How can a binder hold a protein surface that mixes small hydrophobic patches, exposed backbone and charges of both signs? This site on pyridoxine 5'-phosphate synthase from Opitutus terrae poses that problem for a 64-residue minibinder, which lays its first helix across it. Every structure and binding effect here comes from computation, not experiment.

Target sequence: MILLGVNIDHCATLRQARYRQAEATAGGPIEPDPVTLALAAERAGADGITVHLREDRRHIQERDVWRLRESIATRLNFEMACTPAMTQLALKLKPESVCLVPENRQEITTEGGLDVTAQRDRVRACVEAMNAAGIQASLFIDPDEQQIELAAQLHAPCVELHTGAYASSYPQPTSRTKEFQRLRMGAARAHELGLIVNAGHGINYVNIAEVRTLPHLHELNIGHSIISRALFTGIDEAVREMKVRMNP

Starting binder, the first running best: SMTAEERVARQRLNDLEIRRARMAERAARRGRGDGDDDVEEPVVAIDEDDDAEIEELRRWLASQ

Backbone model:
């Protein structure tokens, strides 16, 4: 059975479209609330909740993260940049996992994953700190052998394979086939190296029928598509339907 | 070194034990009257499934 991590960032994106100023922290009626949505997603069958606290605080705010820590029953998966400040926050927060993601051009590959080669010393330091604290570190990387092998060499227990190139290529059969094969090979290589294999980015209610066939998948991290569907169906139906399509 | 299968099993066991502990804490709060009356806690039957999976994972890991 493939587990579902629900990313709630875009609930906070919608709130920030109207409530970006100091009154968003003043305790007034502020909607939509990502924490309330997360609790509803858990009741509907989410196996974990994902939140990305960006250094620029574009959507998720620090208050959201602490409220989630105190409220949810499932795993908290904390997406963060590989910086000393975010590492210190994660050590205080004590999420079940962190996912190391790029936030600027020096950290990102042309496909959108974390460039572990370019960020080796920062990634090593963060992974070592997480391992010492018993927090599972996951690297959000392209399905490239070099990035995957380096993740294992740095003793990360987990990778999240970036599915964005596949998702973007989905309407073009030749490109779709090539990108899917890259994901299959990446999943197999990560598994061979003893890594937990997760995947995310651009997964939706259409492409899930193929994505679920990737070998060795442990968990899919899905946000935008679930939130988008929930605008029409509510979060309960959106989460249940994705779980059904992941595990028919 | 640890296989991917062993790592997955250890991670799943940890996640289930945490969920069980948090659900037990929620139930204890309701028993003391500290809980939110509007919060539906209908997941007691799911706790039994978690207990079975926890036992299976512990047995499998012990055999490794």

## Step 1: Position 37

Should proline in place of Asp37 be considered a gain-of-binding substitution? No, predicted binding is about the same. Neither side chain keeps a steady hold on the target from this binder loop. Nearby, binder Val39 gains contact with target Val35 and Leu39, and binder Pro42 with that same leucine, but the running best stays unchanged.

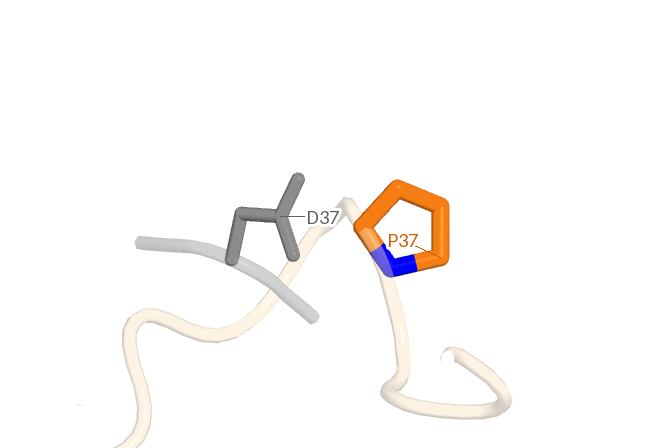
Proline in place of Asp37, with the old binder overlaid on the new pose, the old side chain gray and the new orange; target residues, otherwise blue, are too distant to appear. Throughout, dashed lines are the polar contacts of just the one model drawn; some don't hold up in repeat predictions, and the text doesn't count them.

## Step 2: Positions 4 and 22

With valine in place of Ala4 and glutamine in place of Arg22, is binding tighter, looser or the same? Far looser, by prediction, and the binder cannot be placed reliably. Ala4 rests on target His191 and Gly194, while Arg22 forms a salt bridge with target Glu96 and hydrogen bonds to the backbone of target Ala73 and Thr74. Glutamine cannot keep that bridge, though either substitution could be responsible.

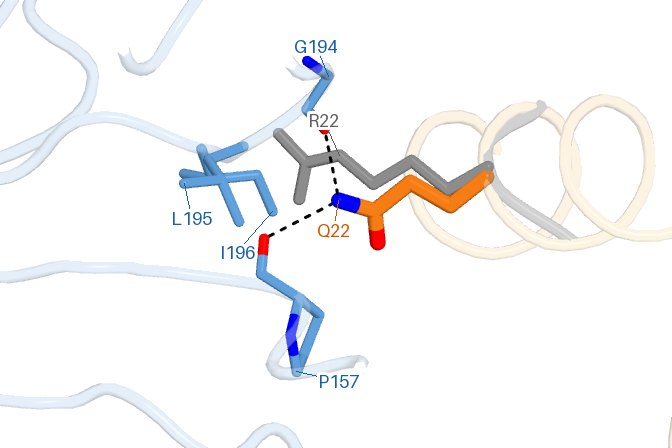
Glutamine in place of Arg22, old binder overlaid, with target Pro157, Gly194, Leu195 and Ile196.

## Step 3: Positions 11 and 15

Are leucine in place of Gln11 and methionine in place of Asp15 likely to strengthen binding? No, they are predicted to weaken it greatly, leaving no dependable pose. Gln11 lies against target Gln136 and Ile196, and Asp15 pairs with the positive charge of target Arg75. Both polar groups give way to hydrophobic ones at once, so their effects cannot be separated.

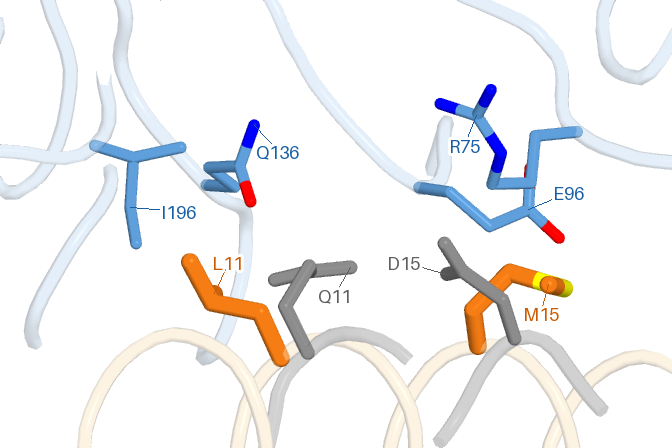
Leucine in place of Gln11 and methionine in place of Asp15, with target Arg75, Glu96, Gln136 and Ile196.

## Step 4: Position 22

Does glutamate in place of Arg22 count as a gain in binding? No, the computed loss is large, and the binder's position becomes uncertain. Glutamate would face target Glu96 with a like charge and cannot donate arginine's hydrogen bonds to the target backbone, which plausibly explains the loss.

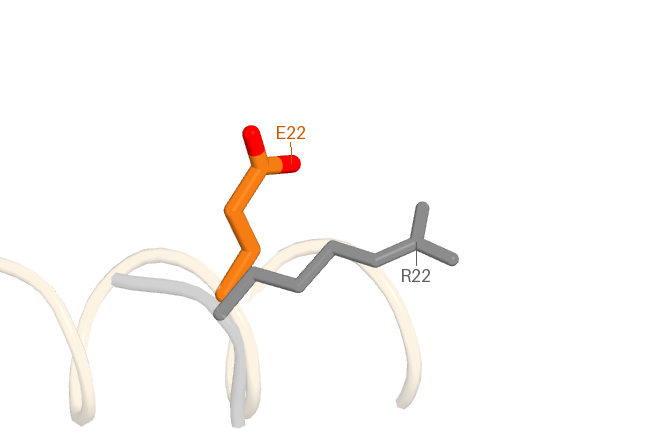
Glutamate in place of Arg22, old binder overlaid, with no target residue near enough to draw.

## Step 5: Position 8

What is the verdict on alanine in place of Val8: tighter, looser or the same? Tighter, in the model, and this becomes the running best. Alanine still touches target Ile196. Binder Arg12 gains a salt bridge with target Asp47, while binder Arg7 loses contact with target Pro157. The smaller side chain may let the helix settle more comfortably, and alanine also favors helices more than valine does.

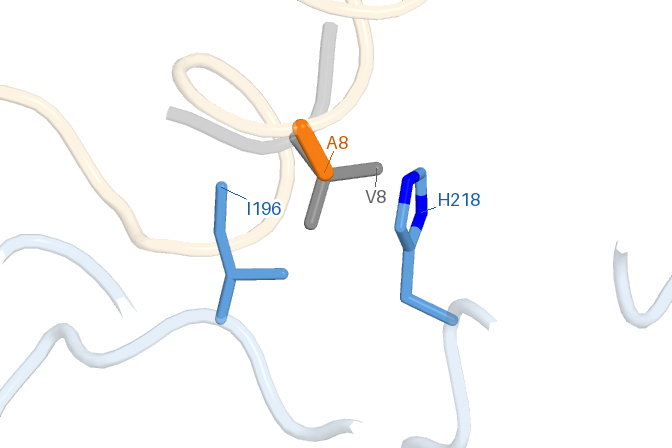
Alanine in place of Val8, with target Ile196 and His218.

## Step 6: Position 38

Is glutamate in place of Asp38 likely to strengthen binding? No, it is expected to be neutral and is set aside. Asp38 only grazes target Asp33, Thr36 and Arg67. Glutamate reaches target Leu39 but sits near the like charge of Asp33, perhaps offsetting the new contacts of binder Val39 and Ile46 with target Arg43.

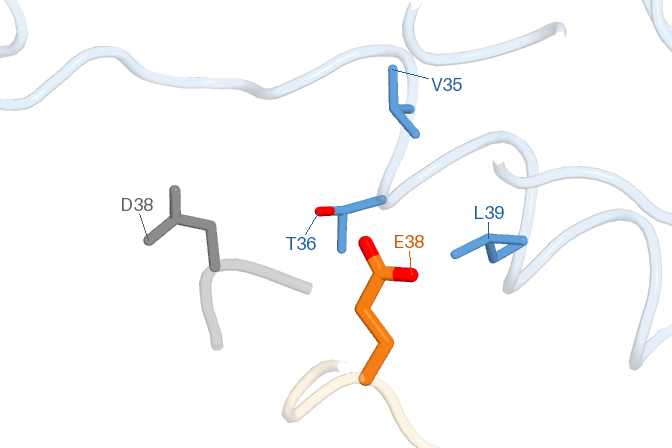
Glutamate in place of Asp38, old binder overlaid, with target Val35, Thr36 and Leu39.

## Step 7: Position 15

Should glutamate in place of Asp15 be considered a gain? No, predicted binding falls sharply, with no trustworthy pose. The negative charge survives, but the side chain grows by one carbon. This suggests that the salt bridge to target Arg75 depends on reach and geometry as well as charge.

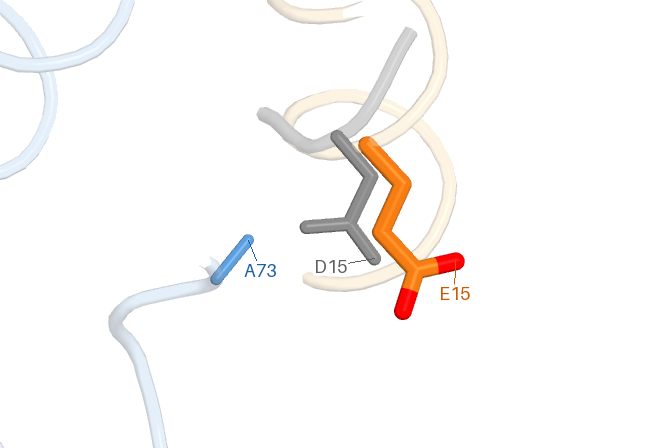
Glutamate in place of Asp15, old binder overlaid, with target Ala73.

## Step 8: Positions 31 and 44

Do arginine in place of Gly31 and proline in place of Val44 make binding tighter, looser or the same? Looser, as modelled. Neither the helix position, 31, nor the loop position, 44, has a lasting target contact before or after, and binder Arg7 even gains a hydrogen bond to the backbone of target Pro157. The contacts do not explain the loss.

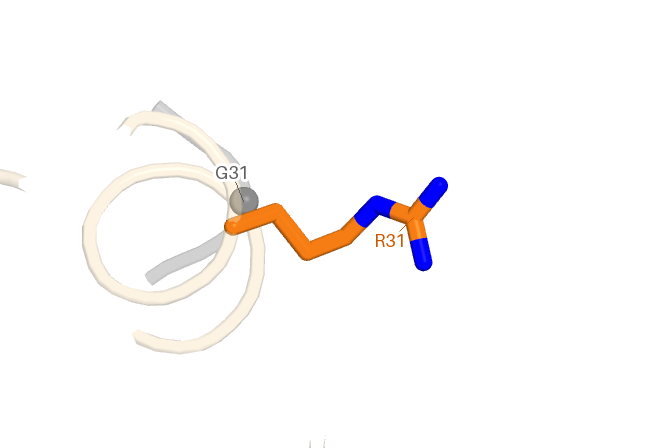
Arginine in place of Gly31, with no target residue close enough to show.

## Step 9: Position 4

Is histidine in place of Ala4 likely to strengthen binding? No, it is predicted to weaken it. Alanine sits against target Gly194, whereas histidine meets target His191 and Ile196, and binder Ala8 loses its contact with Ile196. The larger ring may shift the helix. New polar contacts, from binder Arg19 to target Ala46 and binder Asp38 to target Arg63 and Arg67, do not compensate.

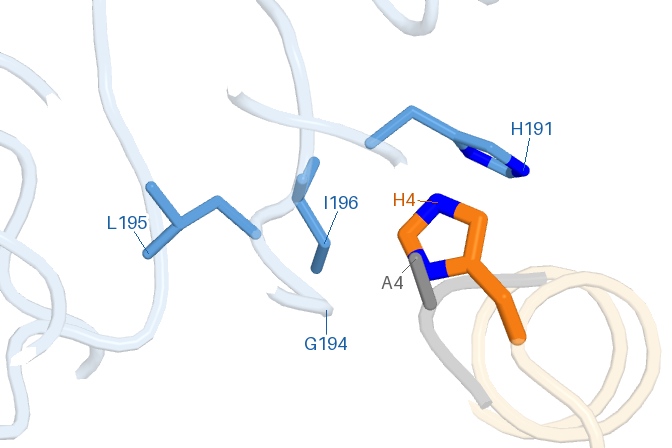
Histidine in place of Ala4, with target His191, Gly194, Leu195 and Ile196.

## Step 10: Position 15

Does leucine in place of Asp15 bring a gain in binding? No, it brings a large predicted loss, and the docking becomes unreliable. Leucine branches much as aspartate does but has no charge to offer target Arg75, so shape alone appears insufficient.

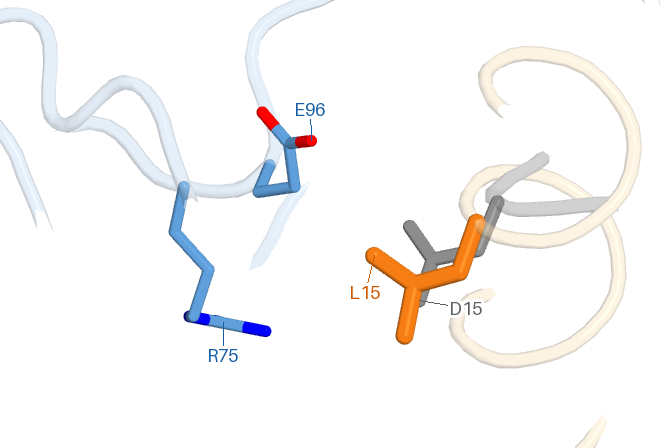
Leucine in place of Asp15, old binder overlaid, with target Arg75 and Glu96.

## Step 11: Position 39

With aspartate in place of Val39, is binding tighter, looser or the same? Looser, by computation. The binder's valine leans on target Leu39, while aspartate finds no steady partner. Losing this hydrophobic contact may cost more than is gained from a new salt bridge between binder Glu41 and target Arg43.

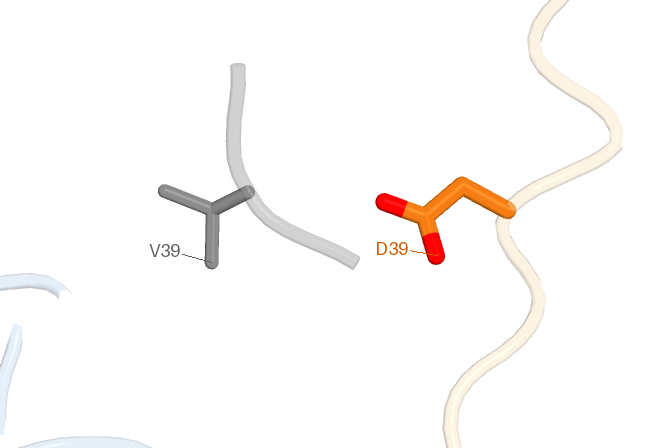
Aspartate in place of Val39, old binder overlaid, with no target residue in range.

## Step 12: Positions 23 and 38

Are leucine in place of Met23 and glutamate in place of Asp38 likely to strengthen binding? Yes, the prediction improves, and both join Ala8 in the running best. Leucine keeps methionine's contact with target Ala73, while Glu38 has no steady contact. Binder Ala4 and Arg7 regain target His191 and Pro157, respectively. Since Glu38 alone is neutral in step 6, leucine is the likelier contributor, perhaps because it is less flexible than methionine.

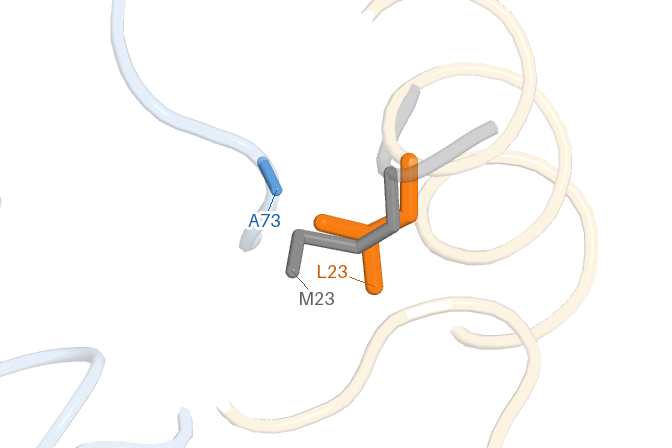
Leucine in place of Met23, with target Ala73.

## Step 13: Position 15

Should tyrosine in place of Asp15 be considered a gain-of-binding substitution? No, modelled binding is far weaker, and no convincing complex emerges. A bulky neutral ring cannot reproduce the salt bridge with target Arg75 and may also crowd the site.

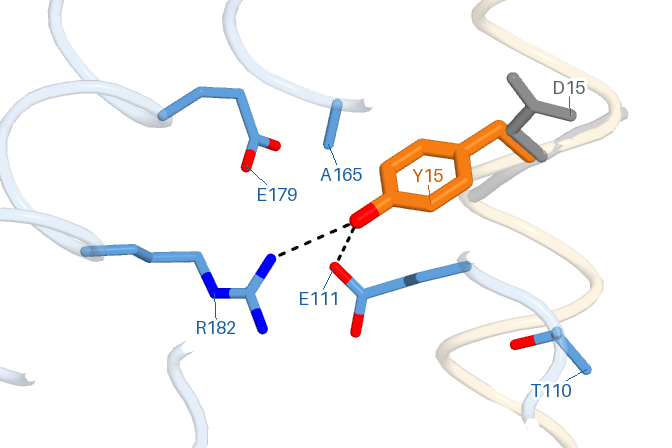
Tyrosine in place of Asp15, old binder overlaid, with target Thr110, Glu111, Ala165, Glu179 and Arg182.

## Step 14: Position 22

What is the verdict on glutamate in place of Arg22 in the current running best: tighter, looser or the same? Far looser, by prediction, with the pose in doubt as in step 4. The intervening gains apparently cannot replace arginine's bonds to target Glu96, Ala73 and Thr74.

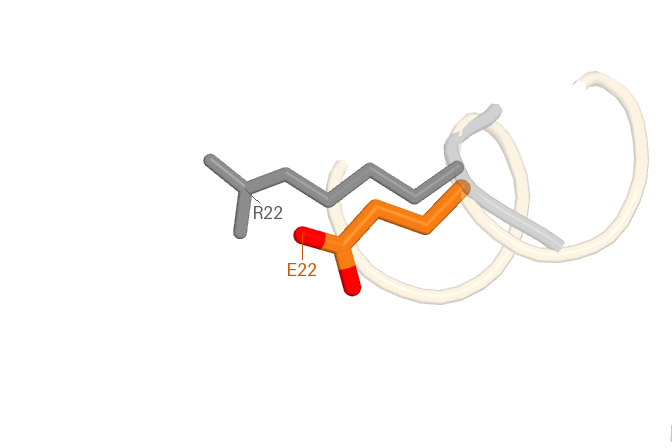
Glutamate in place of Arg22, old binder overlaid, with no target residue nearby.

## Step 15: Position 19

Is proline in place of Arg19 likely to strengthen binding? No, it is expected to weaken it severely, and the binder has no clear placement. Arg19 lies on target Ala73 and Thr74. Proline removes that long side chain and lacks the backbone hydrogen that a helix uses for bonding, so it probably distorts the binding helix too.

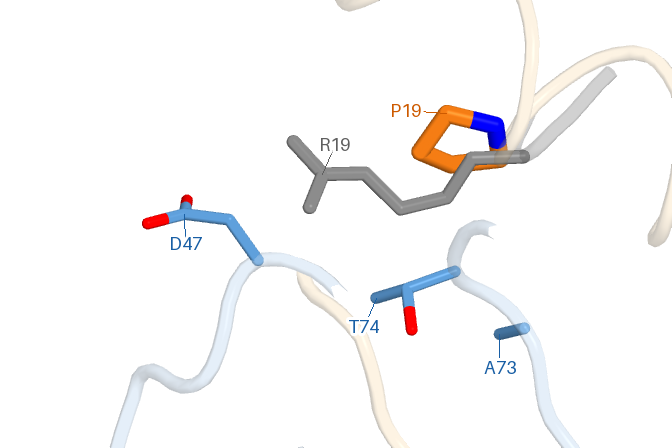
Proline in place of Arg19, with target Asp47, Ala73 and Thr74.

## Step 16: Positions 4 and 11

Do histidine in place of Ala4 and leucine in place of Gln11 amount to a gain? No, computed binding drops steeply, without a credible pose. Beforehand, Ala4 touches target His191 and Gly194, and Gln11 touches target Gln136. Histidine alone costs less in step 9, hinting that leucine adds harm, although the running best has since changed.

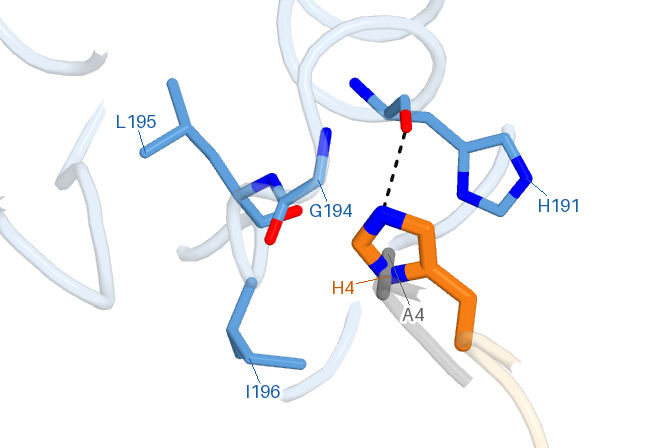
Histidine in place of Ala4, with target His191, Gly194, Leu195 and Ile196.

## Step 17: Position 5

Does aspartate in place of Glu5 make binding tighter, looser or the same? Tighter, as predicted, and it enters the running best. Glutamate both rests against and hydrogen bonds to target His191, while aspartate keeps only the bond. A shorter side chain may give up less freedom to make that bond, but the contacts alone do not explain the gain.

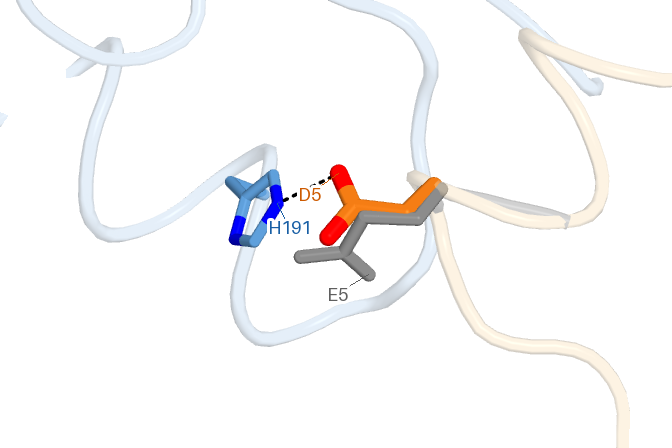
Aspartate in place of Glu5, with target His191.

## Step 18: Position 8

Is tryptophan in place of Ala8 likely to strengthen binding? No, it is predicted to weaken it greatly, leaving the arrangement unresolved. Alanine fits against target Ile196, where a large double ring probably lacks room. That agrees with alanine's earlier advantage over valine.

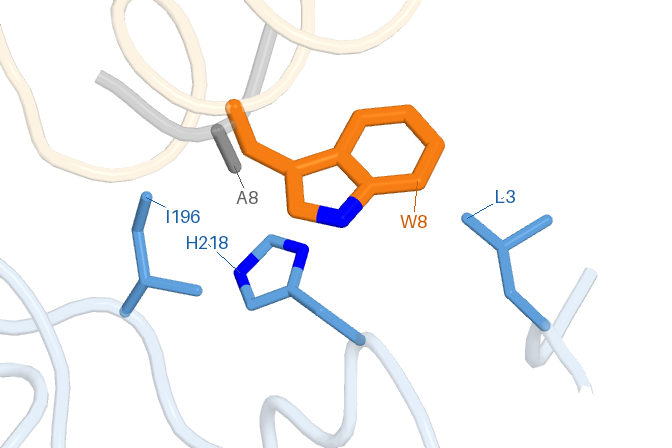
Tryptophan in place of Ala8, with target Leu3, Ile196 and His218.

## What the site asks of a binder

The overall best design comes from step 17, with aspartate in place of Glu5, alanine in place of Val8, leucine in place of Met23 and glutamate in place of Asp38. Its predicted binding is far better than the starting binder's, with moderate confidence in the interface.

Final binder: SMTADERAARQRLNDLEIRRARLAERAARRGRGDGDDEVEEPVVAIDEDDDAEIEELRRWLASQ

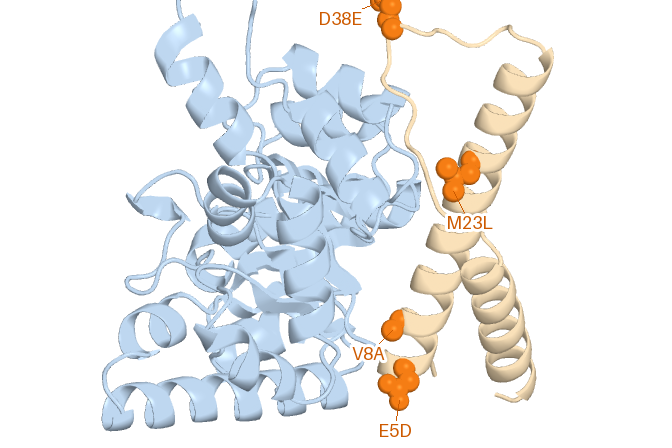
The final complex, with the target pale blue, the binder pale orange and the substituted side chains as orange spheres.

The predictions favor an unbroken first helix with precisely placed charges. Binder Asp15 pairs with target Arg75, and binder Arg22 engages target Glu96 and the backbone of Ala73 and Thr74. Binder Arg7 and Arg26 also bond to the target backbone, though neither is varied.

They also favor small side chains at binder positions 4 and 8, facing target Gly194 and Ile196, and aspartate at 5 for target His191. Leucine at binder position 23 appears to suit target Ala73, and binder Gln11 seems worth keeping, though both lessons rest on paired substitutions. The binder's loop offers no clear gain, and valine is preferred to aspartate at 39. The changes to avoid are bulk at 4 or 8, replacement of Asp15 even by glutamate, charge reversal at 22, and proline at 19 within the helix.